Side-chain recognition between a minibinder and ribosomal protein bS20

The target was small ribosomal subunit protein bS20 from Chloroflexota: MPKETTSAEKAARAAEKKRLRNKSIRSETKTHLTHVEKLIENKDIESAKQAAVVSISTLDRAAKKGAIHPNAASRRKSRLMKKVNKAAIAQANPTESGKMPRARRPKS

The starting minibinder had 77 residues: SSDAEIDRAKLEILSALMDYLRERYGEIAARRRAVAAAPGGSEDEIDDLDDLLEIYRESYDRLDRLYRKVSRRYAAQ

This is the structural model for those sequences.
Amino acid sequence: MPKETTSAEKAARAAEKKRLRNKSIRSETKTHLTHVEKLIENKDIESAKQAAVVSISTLDRAAKKGAIHPNAASRRKSRLMKKVNKAAIAQANPTESGKMPRARRPKS
Amino acid sequence: SSDAEIDRAKLEILSALMDYLRERYGEIAARRRAVAAAPGGSEDEIDDLDDLLEIYRESYDRLDRLYRKVSRRYAAQ
């Protein structure tokens, strides 16, 4: 097991750990987006909506690496999920959104 | 037709994801500009933000290609 004995070796190990983490985030993001695209191609709209929620969660975790506040990220995710879920609820329960939804005007 | 309704639902899902990505990309870019402008700004933080911007941009471009494909099919119906 190599022991880092110099400042340069410690910095090189830290840089490699960061590189692997970034590669992992990119790969995980790609996997989730591929899943959404596959479900869309297969016309499985309800599963695609659920996979979209998972994709947003993956991207939010990646954004936390960039020091974005968790509360702000959570609020944006909630607004986007309400937009996606409202379309599904409108199909299943028209009384909740019998009128044109206000989805294009985000609450801020 | 039911094919048109399905394509509309696809566009709604893709649009929602793309809107989220665009909005988040803007926030990350603004953070990067602030860090780059600060005295003694961290090169490590800028590199991390650049990696993140690339992930979001690649994700947006990927979804945009599918969005355009579905949009052309929808317009043809």
């Amino acid at each position: 097991m190599p022991k880092e004995t110099t400042s340069a070796e410690k910095a090189a190990r830290a840089a490699e750990k960061k590189r692997l983490r970034n590669k992992s985030i990119r790969s995980e993001t790609k996997t989730h987006l591929t899943h959404v695209e596959k479900l869309i191609e297969n016309k499985d709209i309800e599963s695609a909506k659920q996979a979209a929620v998972v994709s947003i969660s993956t991207l939010d975790r990646a954004a936390k690496k960039g020091a974005i506040h968790p509360n702000a990220a959570s609020r944006r995710k909630s607004r986007l999920m309400k937009k996606v879920n409202k379309a599904a609820i409108a199909q299943a329960n028209p009384t909740e959104s019998g009128k044109m939804p206000r989805a294009r005007r985000p609450k801020s | 037709s039911s094919d048109a309704e399905i394509d509309r639902a696809k566009l709604e899902i893709l649009s929602a994801l793309m809107d989220y990505l665009r909005e988040r990309y803007g926030e990350i870019a603004a953070r990067r500009r602030a860090v780059a402008a600060a005295p003694g700004g961290s090169e490590d933080e800028i590199d991390d933000l650049d990696d993140l911007l690339e992930i979001y941009r690649e994700s947006y471009d990927r979804l945009d290609r599918l969005y355009r494909k579905v949009s052309r099919r929808y317009a043809a119906q």

The site lay mostly along target helices, with hydrophobic residues such as Leu33, Ile40, Ile45, Ile56 and Leu80 among the charged Lys18, Arg26, Glu37, Asp60 and Arg76. The binder met it with helix 1, including positions 3 to 28, and helix 2, including positions 44 to 74.

All structures and binding outcomes here were predictions, unsupported by measurement. Each mutant was made from and compared with the template, the best design up to that point.

1. The interface after p.Arg24Asn/p.Tyr74Leu was predicted to be more stable. Binder Arg24 had paired with target Asp60 but lay near the like-charged Arg76. Asn24 gave up that salt bridge and hydrogen-bonded to Arg76, plausibly relieving repulsion. Binder position 74 made no steady contact before or after, though an indirect contribution remained possible. This mutant became the template.

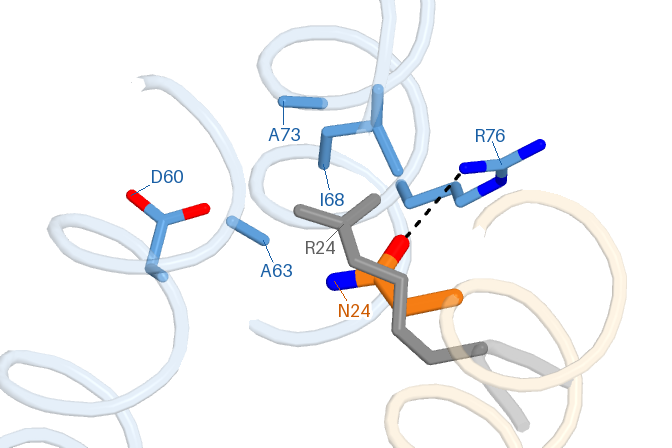
The p.Arg24Asn substitution, with the old side chain gray, the new one orange and target residues, including Asp60 and Arg76, blue. The close-ups each come from a single predicted structure, whose polar contacts are dashed; only those that persist from model to model count as bonds in the text.

2. The next mutant, p.Glu23Asp/p.Ile55Met/p.Arg62Phe, was modelled as a tighter binder than the template. Binder Met55 reached target Asn22 in place of Thr29, Phe62 packed against target Leu33 and Glu37 without arginine's polar bonds, and Asp23 lost a salt bridge to target Arg79. Better packing may have outweighed the polar losses. All three substitutions were carried forward.

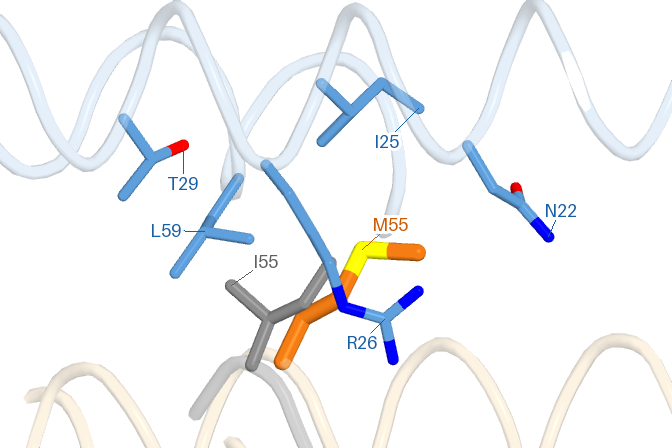
The p.Ile55Met substitution beside target Asn22, Ile25, Arg26 and Leu59.

3. Applying p.Asn24Tyr/p.Ile28Met/p.Asp51Phe yielded a predicted looser binder. The new aromatic rings found packing partners, but hydrogen bonds from binder Asn24 to target Arg76 and from binder Asp51 to target Asn22 disappeared. Met28 exchanged target Ala67 for Pro70. The added bulk apparently did not compensate, and the template stayed.

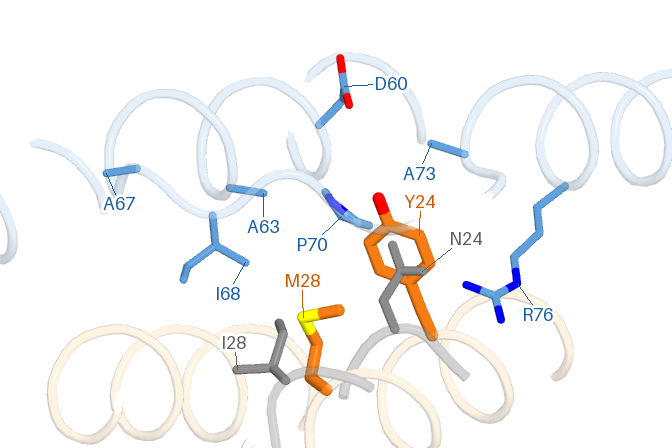
The p.Asn24Tyr/p.Ile28Met substitutions near target Ile68, Pro70 and Arg76.

4. The binder bearing p.Ala9Leu/p.Tyr20Arg/p.Ile28Gln was expected to stick far worse than the template. It could not be placed reliably, so its contacts were unknown. Binder Tyr20 had hydrogen-bonded to target Asp60 amid Ile56, Arg76, Lys77 and Leu80, a partly cationic setting that may have disfavored arginine.

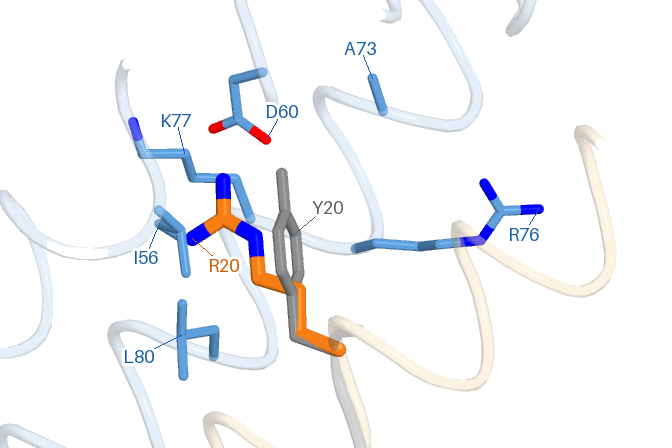
The p.Tyr20Arg substitution, laid onto the template's pose, among target Asp60, Arg76 and Lys77.

5. After p.Tyr20Ile/p.Asp23Gln/p.Asn24Trp, the computed interface was far less stable. Binder Ile20 still touched target Ile56 and Leu80 but could not hydrogen-bond to Asp60. Trp24 lost the bond to target Arg76, while Gln23 remained peripheral. Hydrophobic contact alone seemed insufficient here.

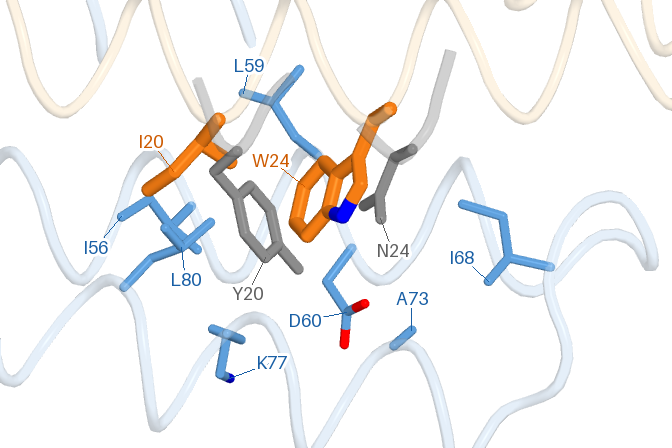
The p.Tyr20Ile/p.Asn24Trp substitutions with target Ile56, Leu59, Asp60 and Leu80.

6. With p.Leu17Met/p.Glu27Met/p.Asp51Asn, the resulting binder was predicted to be far looser than the template. Binder Glu27 had formed a salt bridge with target Arg76 and a hydrogen bond to the His69 backbone, and methionine offered only packing. Met17 also lost target Leu80, and Asn51 moved its hydrogen bond from target Asn22 to Arg26.

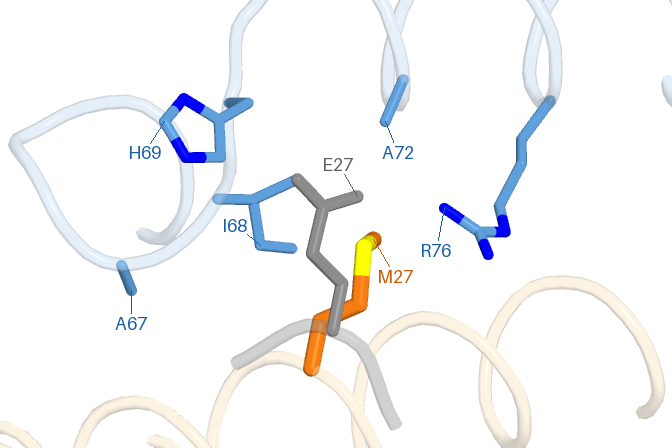
The p.Glu27Met substitution beside target Ile68, His69 and Arg76.

7. Introducing p.Lys10Met/p.Phe62Arg gave weaker modelled binding. Binder Met10 kept contact with target Ile40 and Ile45 but lacked lysine's hydrogen bonds to the target backbone. Arg62 recovered its bonds to target Thr34 and Glu37, yet these did not rescue the pair.

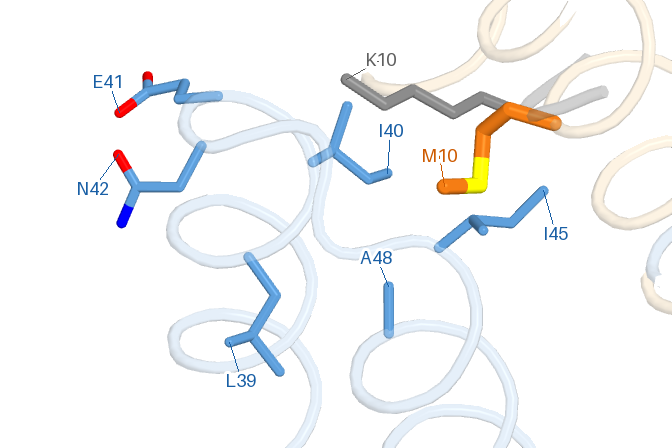
The p.Lys10Met substitution near target Ile40, Asn42 and Ile45.

8. The binder carrying p.Glu27Asp/p.Asp51Tyr was predicted to hold the target less well than the template. Binder Asp27 kept the salt bridge to target Arg76 but, presumably because it was shorter, lost Ile68 and the His69 backbone. Tyr51 lay against target Asn22 and Arg26, and its share in the outcome was unresolved.

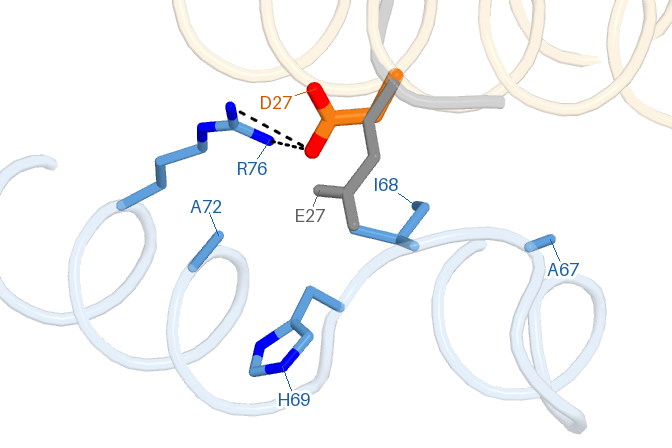
The p.Glu27Asp substitution with target Ile68, His69 and Arg76.

9. The interface after p.Asp47Glu/p.Phe62Glu was computed to be about as stable as before. Binder Glu47 reached target Lys18 to form a salt bridge, whereas Glu62 brought a like charge near target Glu37. Binder Arg65 and Lys69 also paired with Glu37, so gains and losses may have cancelled. The template was unchanged.

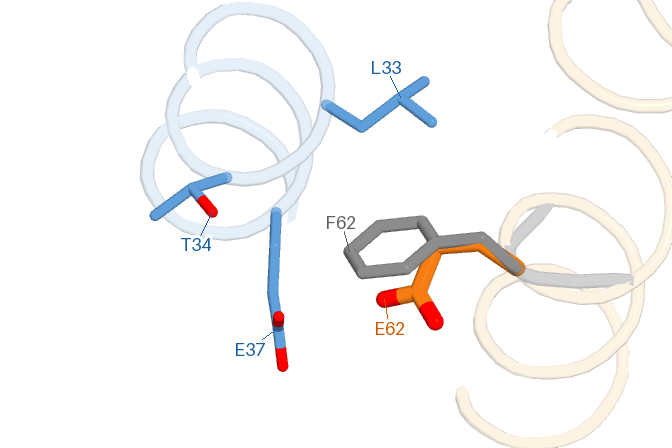
The p.Phe62Glu substitution facing target Leu33, Thr34 and Glu37.

10. Next came p.Ile28Val/p.Phe62His, modelled as a far looser binder than the template. Each smaller side chain lost a target partner, Ala67 for Val28 and Glu37 for His62, and binder Ile6 and Lys10 lost target Ile45. These changes did not readily explain so large a decline.

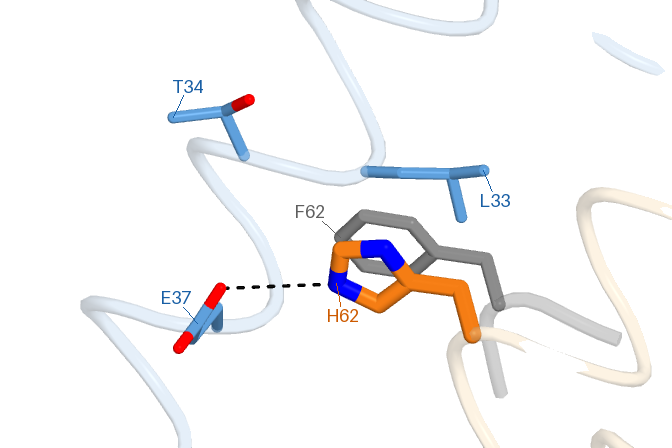
The p.Phe62His substitution beside target Leu33, Thr34 and Glu37.

11. Applied to the template, p.Ala9Trp/p.Glu27Gln yielded far weaker predicted binding. Binder Trp9 added contact with target Ala87, but nearby Ile6 lost target Ile45 and Gln91, suggesting crowding. Gln27, glutamate's size without its charge, lost both the salt bridge to target Arg76 and the bond to His69.

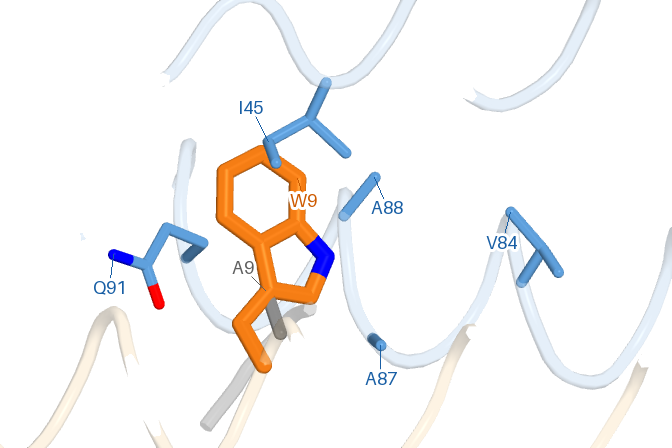
The p.Ala9Trp substitution among target Ile45, Ala87 and Gln91.

12. The binder bearing p.Glu5Gln/p.Glu12Phe/p.Glu27Lys was expected to adhere much less well than the template. Binder Lys27 placed a positive charge beside target Arg76, probably turning attraction into repulsion. New packing of Gln5 on target Gln91, and of Phe12 on target Met100 and Pro101, did not offset the losses.

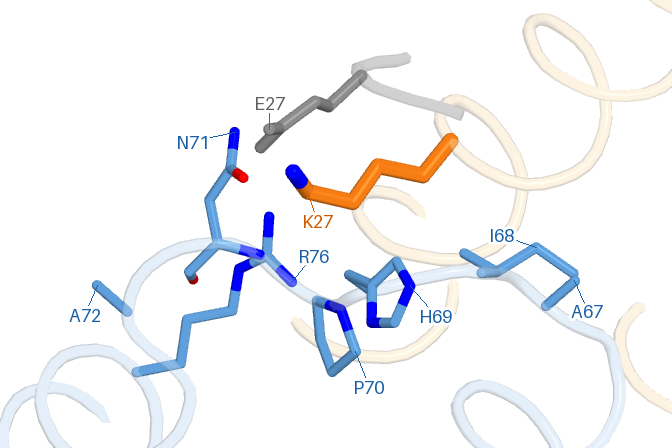
The p.Glu27Lys substitution near target His69 and Arg76.

13. Following p.Glu12Ile/p.Asp47Trp, the modelled interface was less stable. Binder Ile12 touched target Ala87 as glutamate had, and Trp47 found no lasting partner. Binder Arg73 lost a hydrogen bond to the target Ile40 backbone, but the local contacts offered no clear cause.

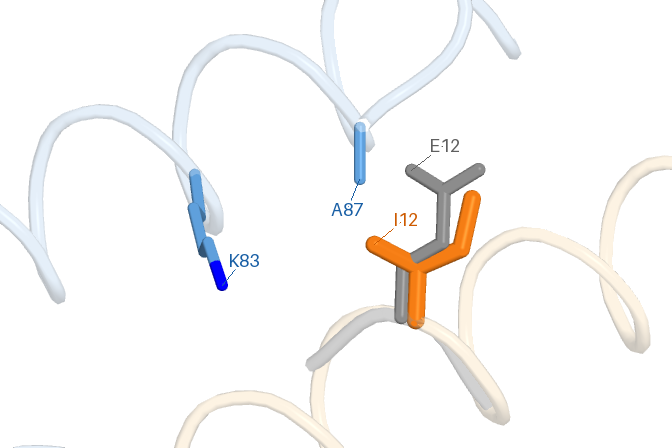
The p.Glu12Ile substitution beside target Lys83 and Ala87.

14. The mutant p.Lys10Leu/p.Ser59Thr was predicted to be a tighter binder than the template. Binder Leu10 gave up hydrogen bonds to the target backbone while still covering Ile40 and Ile45. Thr59, with its extra methyl group, packed against target Leu33 and Leu59, which serine had only grazed. Binder Asp7 also gained a salt bridge to target Lys43. Either substitution may have improved the hydrophobic fit, and both entered the template.

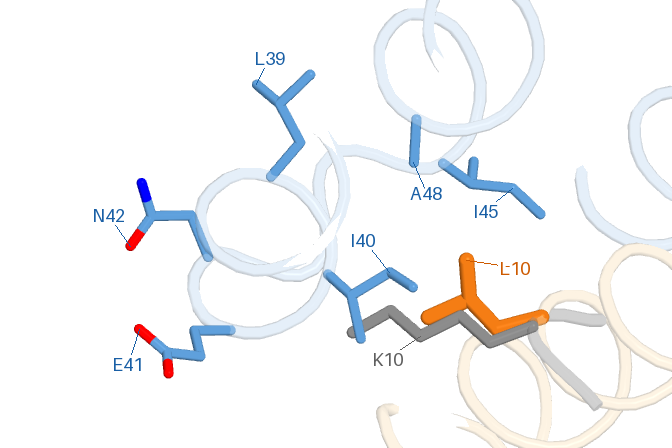
The p.Lys10Leu substitution with target Ile40, Asn42 and Ile45.

15. Making p.Leu10Met/p.Asn24Arg/p.Phe62Lys gave far looser computed binding. Binder Arg24 regained target Asp60 at the cost of the hydrogen bond to Arg76, and nearby Glu27 lost its bond to target His69. Met10 and Lys62 kept their predecessors' partners, which tentatively pointed to disruption around position 24.

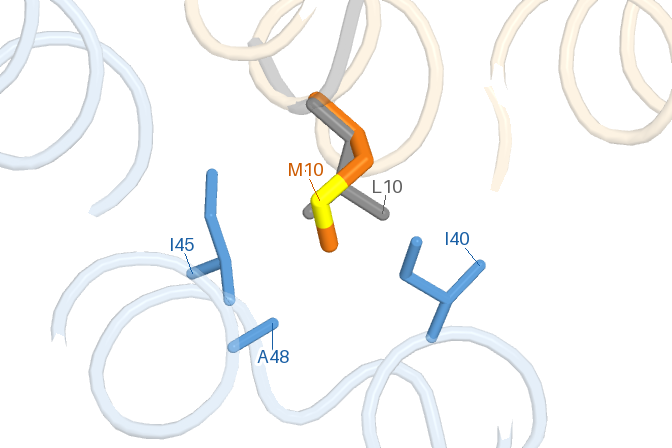
The p.Leu10Met substitution against target Ile40, Ile45 and Ala48.

16. The binder with p.Ile6Leu/p.Leu66Tyr was predicted to stick worse than the template. Binder Leu6 added target Ile45, and Tyr66 hydrogen-bonded to target Glu37. However, binder Lys69 lost its salt bridge to Glu37, and Ser1 its bond to target Gln91, so the new contacts may have displaced better ones.

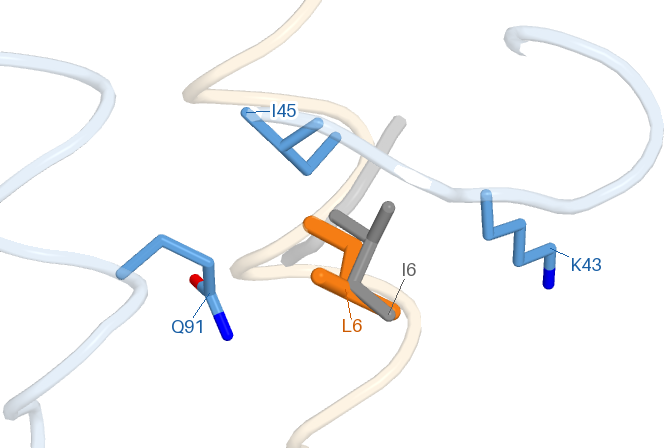
The p.Ile6Leu substitution near target Lys43, Ile45 and Gln91.

17. The interface after p.Ile6Leu/p.Glu12Pro/p.Glu27Leu was expected to be far less stable. Binder Leu27 preserved packing against target Ile68 and Arg76 but none of glutamate's polar bonds. Pro12 removed a salt bridge to target Arg102 and may have strained helix 1, since proline lacks a backbone amide hydrogen. Leu6 kept the same partners.

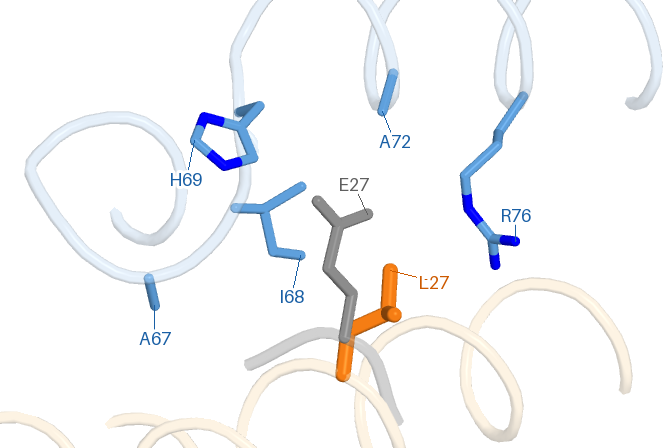
The p.Glu27Leu substitution beside target Ile68, His69 and Arg76.

18. With p.Leu17Met/p.Asp51Phe, predicted binding was about as tight as the template's. Binder Met17 lost target Ile56 and Leu80, while Phe51 traded its hydrogen bond to target Asn22 for added packing against Ile25. A new salt bridge from binder Asp44 to target Lys18 may have helped balance the losses. Neither substitution was kept.

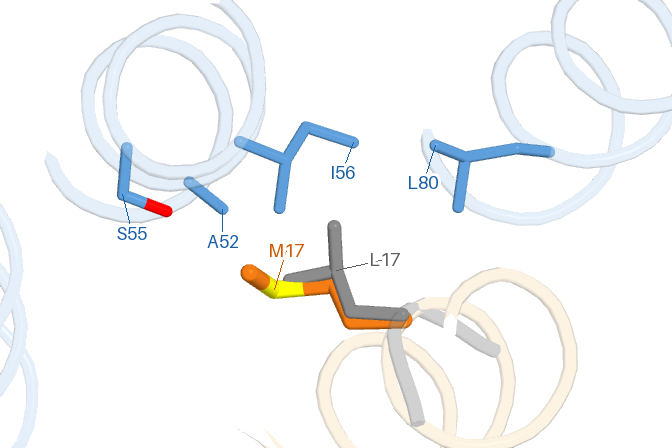
The p.Leu17Met substitution among target Ala52, Ile56 and Leu80.

The best design was mutant 14, which carried p.Lys10Leu/p.Glu23Asp/p.Arg24Asn/p.Ile55Met/p.Ser59Thr/p.Arg62Phe/p.Tyr74Leu. It had a confidently modelled interface and was predicted to bind far better than the start. Its sequence was: SSDAEIDRALLEILSALMDYLRDNYGEIAARRRAVAAAPGGSEDEIDDLDDLLEMYRETYDFLDRLYRKVSRRLAAQ

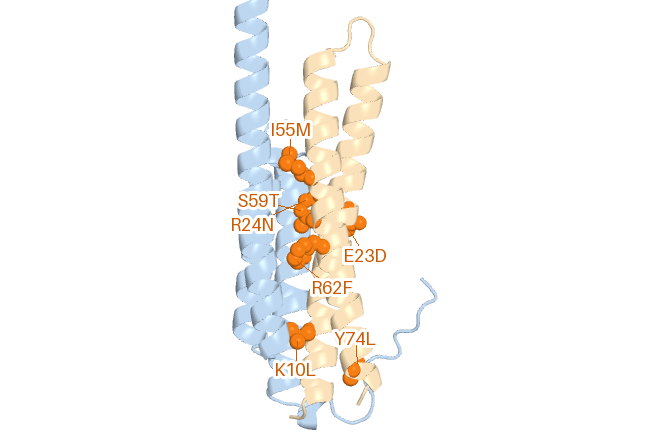
The final complex, with the target pale blue, the binder pale orange and side chains differing from the start as orange spheres.

The predictions favored a polar core on binder helix 1: Tyr20 packing against target Ile56 and Leu80 while bonding to Asp60, a small neutral Asn24 bonding to target Arg76, and Glu27 with the charge and length to reach both Arg76 and the His69 backbone. Every mutant that replaced one of these three lost predicted affinity, although no substitution was tested alone.

Around that core, they favored binder Leu10 against target Ile40 and Ile45, Ile28 against target Ala67 and Ile68, Met55 against target Ile25, and Thr59 and Phe62 against target Leu33. Acidic binder residues 48, 54 and 58 complemented target Lys18 and Arg26. Binder positions 17, 47, 51 and 62 tolerated change in some combinations. The predictions argued against positive charge near target Arg76, proline within helix 1, and bulky side chains that added contacts at the expense of the core's hydrogen bonds and salt bridge.